Recognition of a bacterial response regulator by a minibinder

The binder covers a largely hydrophobic helix on its target, a bacterial response regulator. Valine, leucine and phenylalanine side chains line this surface, with two loop aspartates at one end, an arginine at the other, and a loop bearing lysine and proline alongside.

Target sequence: MKPTYIFEMDYKVVLVDDDAVVLFLHKVLVKRSCLPPVAFSCKNAREALEEMKGSGVENTPYLVLLDINMPIMNGWEFLDAIQSEKFKDHIYVVIATSSINSHDHRKAEEYPQFIDYLEKPLSVEVLNSVCDKIESLICREI

Starting binder, 91 residues: PSYPEALQRLIDAARNSDDMVVIKVHIYIAWNAFRPKNNLPPTKDAMKKFARVLMEVAEETGSPTLKEIIRLMVEFLGDKDLARMYRRLVN

The predicted pose of the binder on its target:
Amino acid sequence: MKPTYIFEMDYKVVLVDDDAVVLFLHKVLVKRSCLPPVAFSCKNAREALEEMKGSGVENTPYLVLLDINMPIMNGWEFLDAIQSEKFKDHIYVVIATSSINSHDHRKAEEYPQFIDYLEKPLSVEVLNSVCDKIESLICREI
Amino acid sequence: PSYPEALQRLIDAARNSDDMVVIKVHIYIAWNAFRPKNNLPPTKDAMKKFARVLMEVAEETGSPTLKEIIRLMVEFLGDKDLARMYRRLVN
């Protein structure tokens, strides 16, 4: 087990999905996982981007559970938009999709923030595996 | 699946399983069929209509697991009419 101070490393979980039932289901699942409670959820990518800018005085890591297929600003456009932001190096993205496809998976791997590509709805077991990945990545900075 | 098929699968899951994961999967599948069937976007307002359907399934099946999921859903939605309907369902 890692030292207590690493276990207590503060990062925030954000949900970005236009589907109200998905936001509900994932909020419940995150609460039952080893992830921190959902800090905020957004029904579109623009809202998520603005919220992150508003809290940008801190270098707090964000774990974003990101839907790709959203109206107005899709998940790819969100990923592109964060590349010009000062906080881009503190963002970790799990893509949650209604159907797995290898083209989108390979596209996701091209983004520095990408850590996993998963099918909706997520499970507690899957979310617990995300904990291990993000804690490993954050711990490497030590 | 079609909406009738998805709804029947949810009913069967509620009758035959206490596993919240299994029931949540079938809720998601039924939701994805419910929206196109009723020409609804994936909004909280549409979710309120879907919650009424879930309450009917819970009443028919008696599933305590589905009732608990609906309780959390009603809290998430914050709607007075749904809260009243939920209290009638469990009382």

The binder's second helix presents M20, K24, Y28 and W31 to this surface. P42, in a loop, meets the aspartates, while M47 of the third helix and I69, L72, M73 and F76 of the fourth gather around target F24. All structures and binding outcomes here are computed, and none has been tested by experiment.

Each mutant is compared with the template, the best design so far. Residues belong to the binder unless identified as the target's.

1. V21E/K44E places glutamates where V21 has no lasting contact and K44 grazes target A20. The pair seems to diminish predicted affinity greatly. No dependable complex emerges, so contacts cannot explain why this template tolerates the combination poorly.

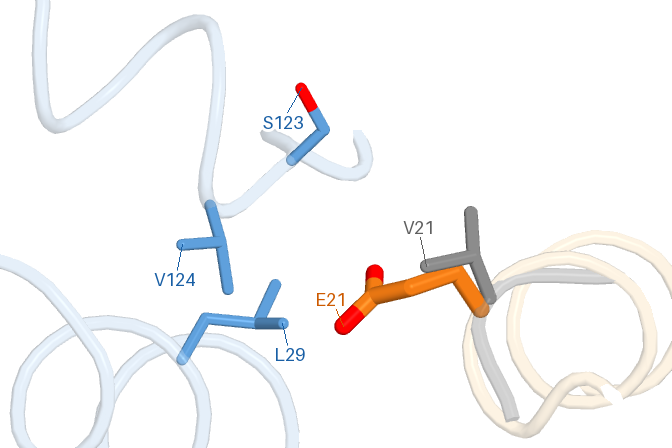
V21E near target L29, S123 and V124, with the old side chain gray, the new one orange and target residues blue. Throughout, dashed lines are the polar contacts of just the one model drawn; the discussion ignores those that don't recur across predictions.

2. F76M replaces a fourth-helix ring that rests against target L23 and F24. Interaction with the target is predicted to be strongly disfavoured. The mutant has no well-defined placement, perhaps because flexible methionine cannot supply the broad, flat face that phenylalanine offers a neighbouring ring.

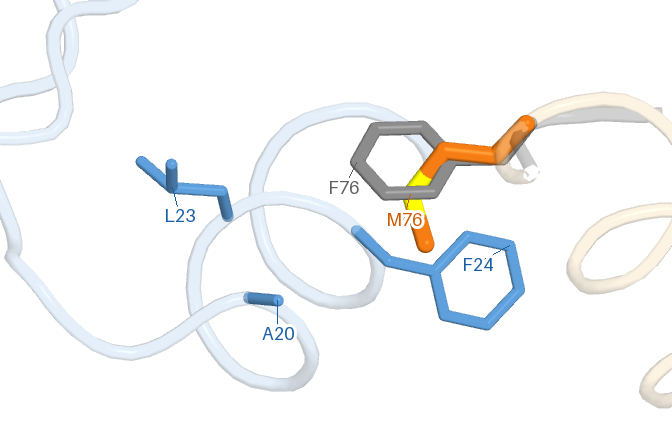
F76M overlaid on the template's pose, beside target A20, L23 and F24.

3. M47I/I69P alters M47, which contacts target A20, V21 and F24, and I69, which also meets that phenylalanine. This binder is expected to stick far worse than the template. Its bound position is uncertain. Proline plausibly disrupts the fourth helix, though branching at position 47 may also contribute.

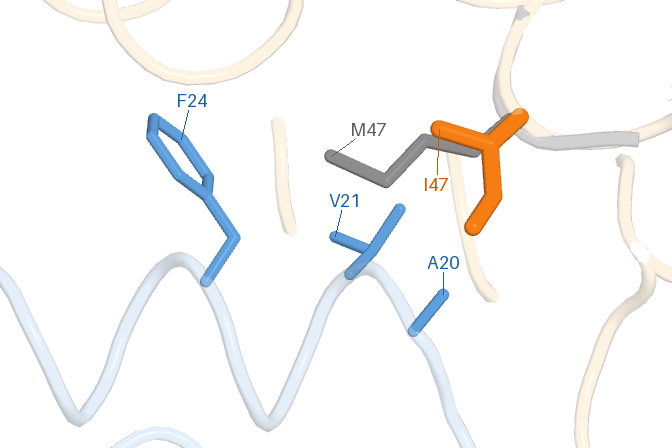
M47I overlaid on the template's pose, beside target A20, V21 and F24.

4. Y28V/P42K changes Y28, which spans target V22, L25, K120 and P121, and P42, which lies against target D18 and D19 and shares a backbone hydrogen bond with target A20. The computed outcome is a large loss of binding. No reliable arrangement is found. Valine's shorter reach and the loss of proline's rigidity are both possible causes.

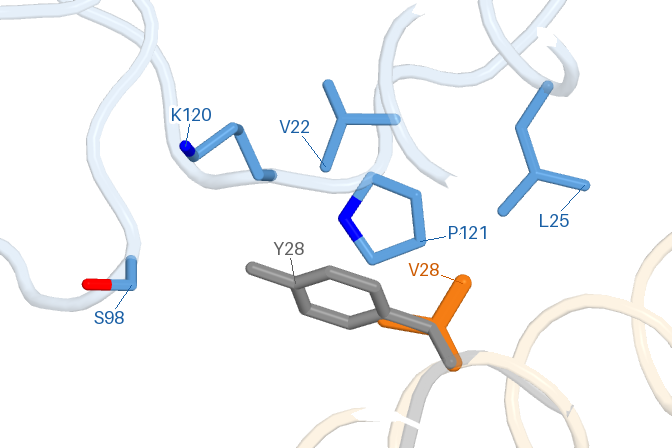
Y28V overlaid on the template's pose, among target V22, L25, K120 and P121.

5. K44A/L72Y trims the lysine that skims target A20 and puts tyrosine where leucine meets target F24 and V28. Predicted engagement wanes sharply. The complex is poorly defined, but a bulky, hydroxyl-bearing ring may fit badly into the leucine's nonpolar site.

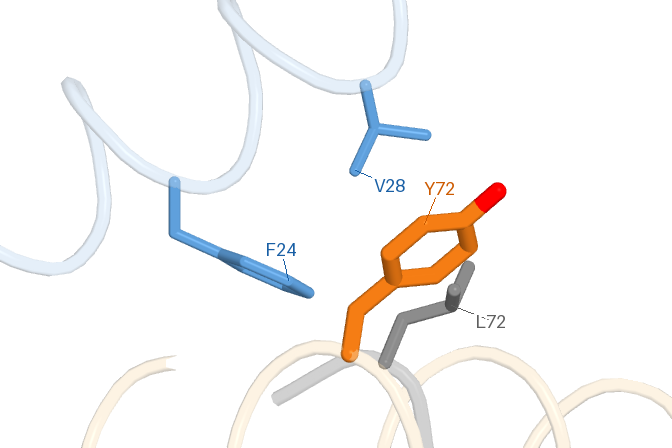
L72Y overlaid on the template's pose, beside target F24 and V28.

6. R35K/L72A exchanges an arginine in marginal contact with target D19 and shortens the leucine against target F24 and V28. Modelled affinity seems to fall steeply. With no trustworthy complex to inspect, lost hydrophobic coverage is a reasonable inference, although the arginine may matter too.

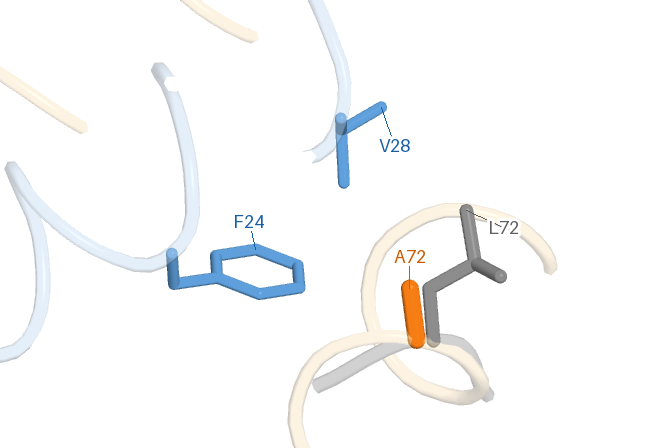
L72A overlaid on the template's pose, beside target F24 and V28.

7. M20F/L72F introduces rings where M20 leans on target R32 and L72 on target F24 and V28. The model strongly disfavours this interaction and settles on no clear binding position. Both substitutions remain hydrophobic, which suggests that shape matters at one or both sites.

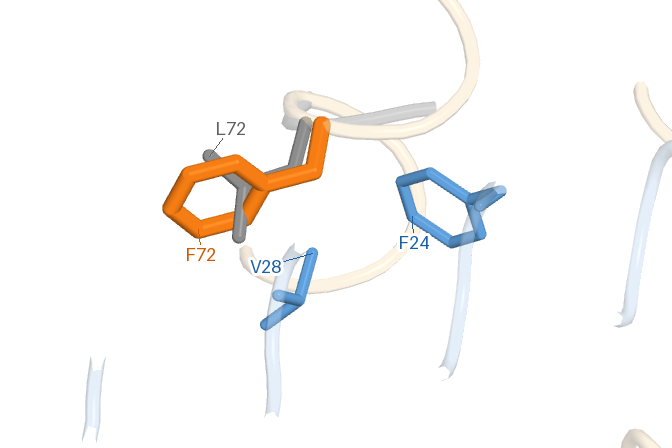
L72F overlaid on the template's pose, beside target F24 and V28.

8. K24M/K44E replaces K24, which touches target L25 near the like-charged target R32, and K44, at the fringe of target A20. The binder is predicted to stick better than the template and takes its place. M24 contacts target L25 and V28, while E44 has no steady partner. V21 reaches target L29 and P41 meets target D18 and P71, although P42 and M47 give up some contacts. Relief of charge repulsion and better nonpolar packing at position 24 are likely reasons, but the substitutions are not tested separately.

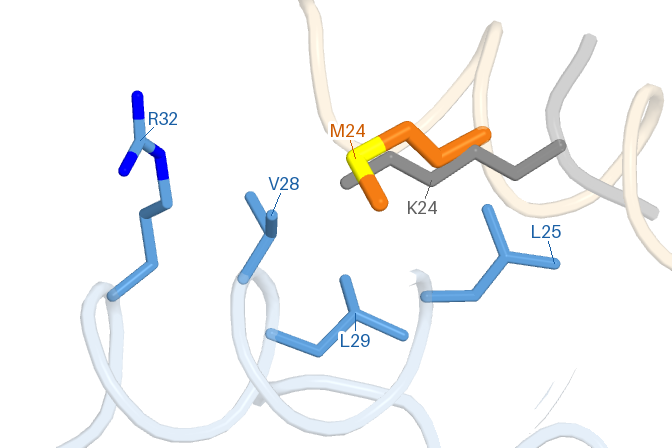
K24M among target L25, V28, L29 and R32.

9. P42I/L72A changes the proline now resting on target D19 and the leucine on target F24. The predicted result is a major loss of binding. Both replacements keep those partners, but P41 leaves target D18, and F76 trades target K27 for target A20. A looser loop or thinner hydrophobic packing could be responsible.

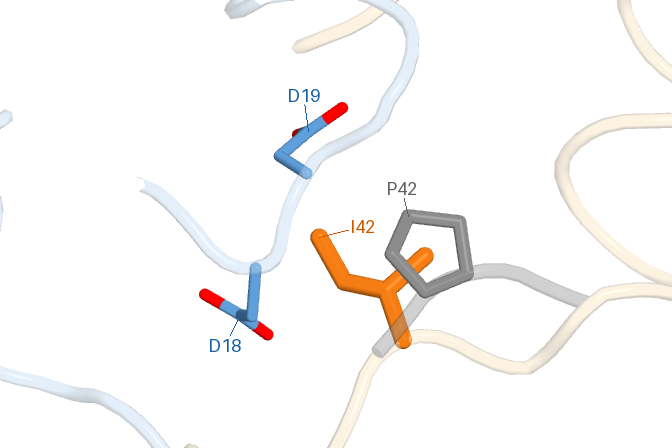
P42I beside target D18 and D19.

10. V21E alone replaces a valine that now touches target L29 and V124. Computed engagement intensifies, and the mutant becomes the template. E21 preserves both contacts and adds a salt bridge to target R32, the probable source of the gain. Mutant 1 differs from this design only in having lysine at position 24, so methionine there appears decisive when both glutamates are present.

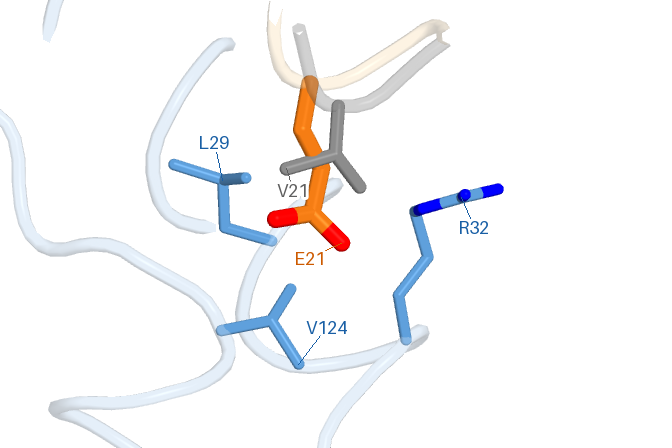
V21E beside target L29, R32 and V124.

11. Y28L/F76I removes two rings, Y28 against target V22, L25, K120 and P121, and F76 against target L23, F24 and K27. The pair appears to reduce predicted affinity severely. L28 loses target K120, I76 keeps only target F24, and I69 slips off that residue. New contacts along the second helix apparently cannot make up for the reach of the rings.

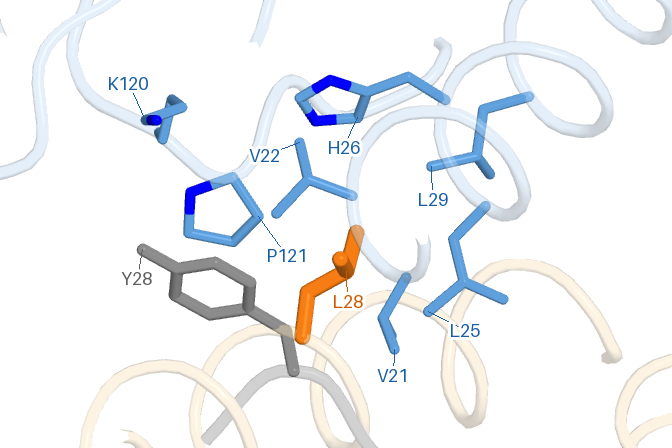
Y28L among target V22, L25, K120 and P121.

12. E21A/P41D replaces the glutamate that pairs with target R32 and touches target L29 and V124, along with the proline against target D18 and P71. Interaction is expected to be disfavoured. A21 merely brushes target L29, D41 holds no contact, and P42 leaves target D19. The missing salt bridge and packing may be costly, as may a carboxylate near the target's aspartates.

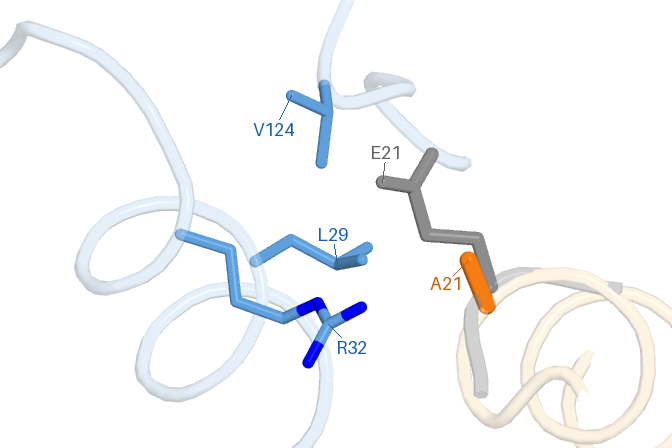
E21A near target L29, R32 and V124.

13. Y28F/L72A removes the hydroxyl from the ring spanning target V22, L25, K120 and P121, and shortens the leucine on target F24. In the model, this binder sticks less well than the template. Both positions retain their partners, so the contacts offer no clear explanation. Alanine's smaller surface is a candidate, but a role for the hydroxyl cannot be excluded.

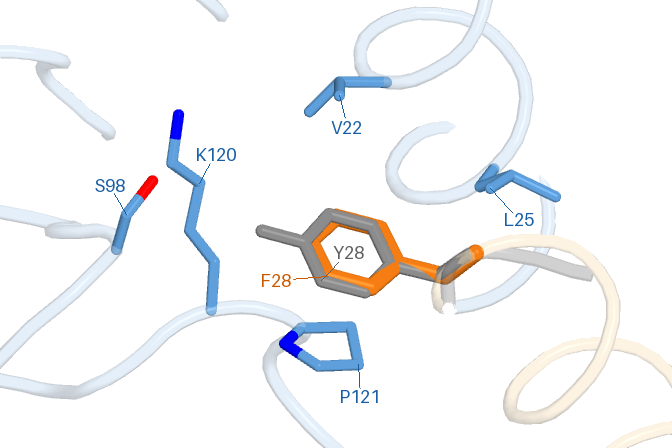
Y28F among target V22, L25, S98, K120 and P121.

14. P1M/E59K alters the amino terminus and a third-helix residue, neither in regular contact with the target. The computed outcome is a gain in binding, and both substitutions enter the template. Neither new residue engages the target. Elsewhere, E21 exchanges its salt bridge for a hydrogen bond to the backbone of target V124, P41 lets go, and P42 recovers target D18 and its backbone bond with target A20. The effect is presumably indirect, and its cause is unclear.

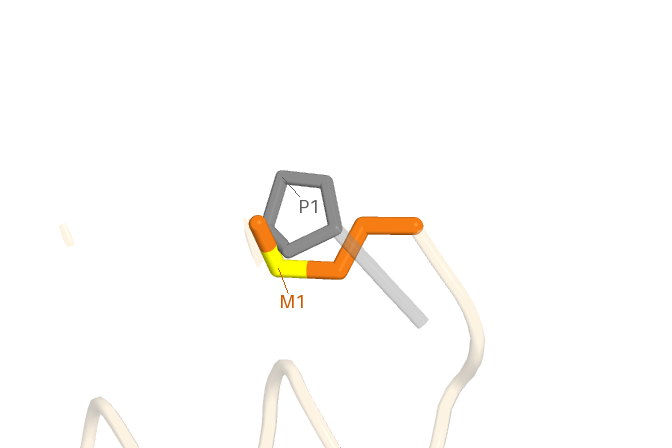
P1M, with no target residue close enough to be drawn.

15. T43D/A46G changes a loop threonine that grazes target A20 and a third-helix alanine without a steady partner. Predicted engagement persists essentially unchanged, and the template is kept. D43 still only grazes target A20 and G46 makes no lasting contact, consistent with tolerant, peripheral positions.

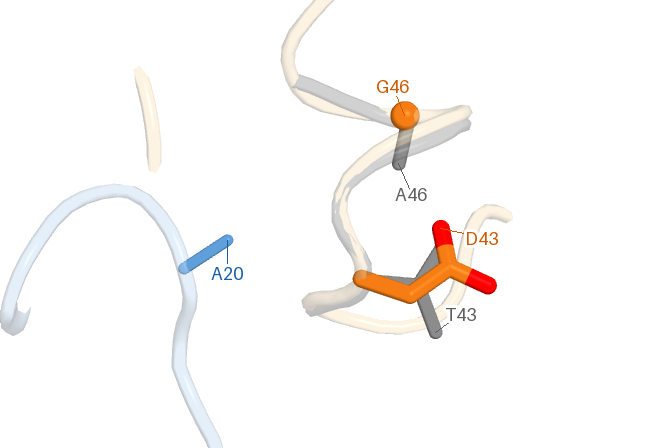
T43D and A46G near target A20.

16. M20W/I69A enlarges the residue against target R32 and shrinks one against target F24. Modelled affinity seems to drop greatly. W20 adds target V28, but A69 scarcely reaches target F24, E21 loses target L29, and P42 loses target D18 and its backbone hydrogen bond. A gap beside the phenylalanine or displacement by the tryptophan could account for this.

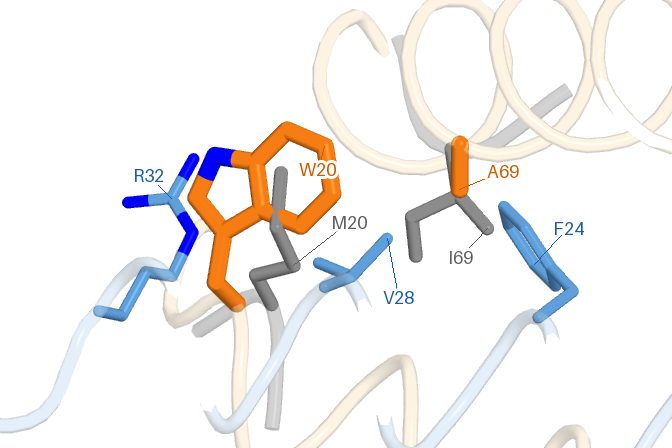
M20W and I69A with target F24, V28 and R32.

17. M20E/F76Y puts an acid where methionine meets target R32 and adds a hydroxyl to the ring against target L23, F24 and K27. Interaction is predicted to be disfavoured. E20 forms a salt bridge with target R32, yet Y76 retains only target F24, and P42 again loses its backbone bond. The new ion pair may be too little to offset poorer seating of the ring.

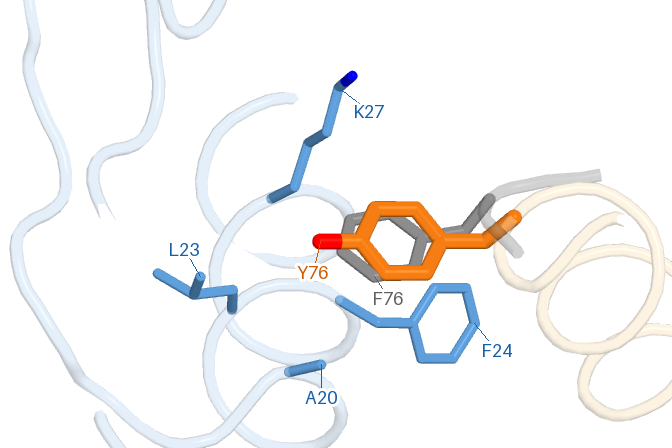
F76Y near target A20, L23, F24 and K27.

18. K37Y/E44K replaces a second-helix lysine that lacks steady contact and restores lysine where E44 skims target A20. The binder is expected to stick about as well as the template, which is retained. Y37 finds no partner and K44 stays marginal. This apparent indifference to charge at position 44 supports K24M as the useful substitution in mutant 8.

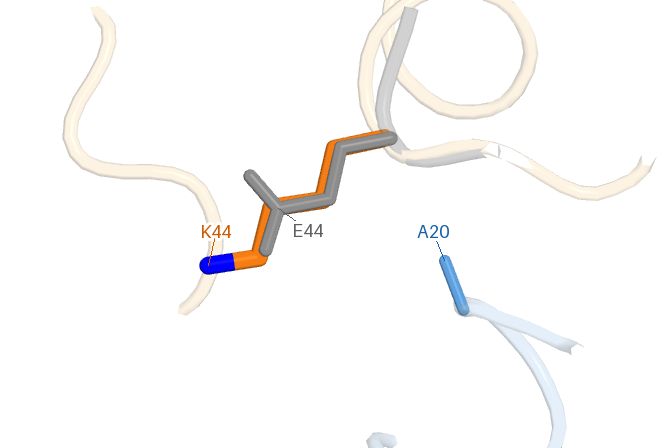
E44K near target A20.

The best design is mutant 14, which carries P1M/V21E/K24M/K44E/E59K relative to the start. It is predicted to bind far better than the starting binder, through a confidently modelled interface.

Final sequence: MSYPEALQRLIDAARNSDDMEVIMVHIYIAWNAFRPKNNLPPTEDAMKKFARVLMEVAKETGSPTLKEIIRLMVEFLGDKDLARMYRRLVN

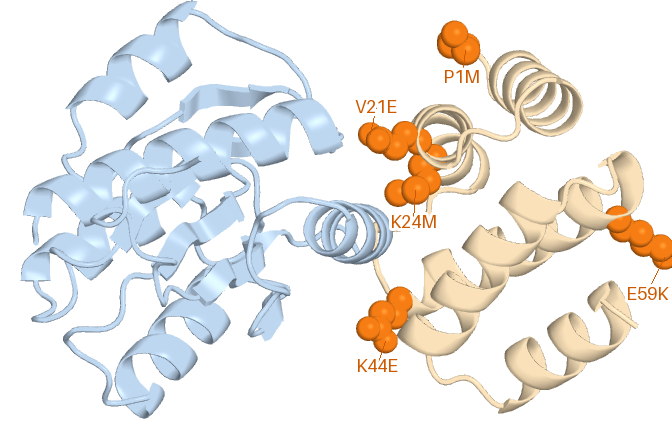
The final complex, with the target pale blue, the binder pale orange and side chains that differ from the start as orange spheres.

The predictions favour a close hydrophobic fit around target F24, supplied by M47, I69, L72, M73 and F76, together with a tyrosine at position 28 that spans the target's helix and the loop containing target K120 and P121. Position 24 suits a flexible, nonpolar methionine against target L25, V28 and L29. In its company, glutamate at 21 offers both packing and a polar bond, while M20 rests on target R32. At the acidic end, W31 hydrogen-bonds to target D19, R35 forms a salt bridge with it, and P42 makes a backbone bond with target A20.

The same predictions argue against replacing F76 or keeping lysine at 24, near target R32. They also discourage resizing L72, putting alanine or proline at 69, placing rings at 20, removing the ring at 28 and replacing the loop prolines at 41 and 42, although these cautions rest on paired substitutions. Positions 37, 43, 44 and 46 appear to leave more freedom.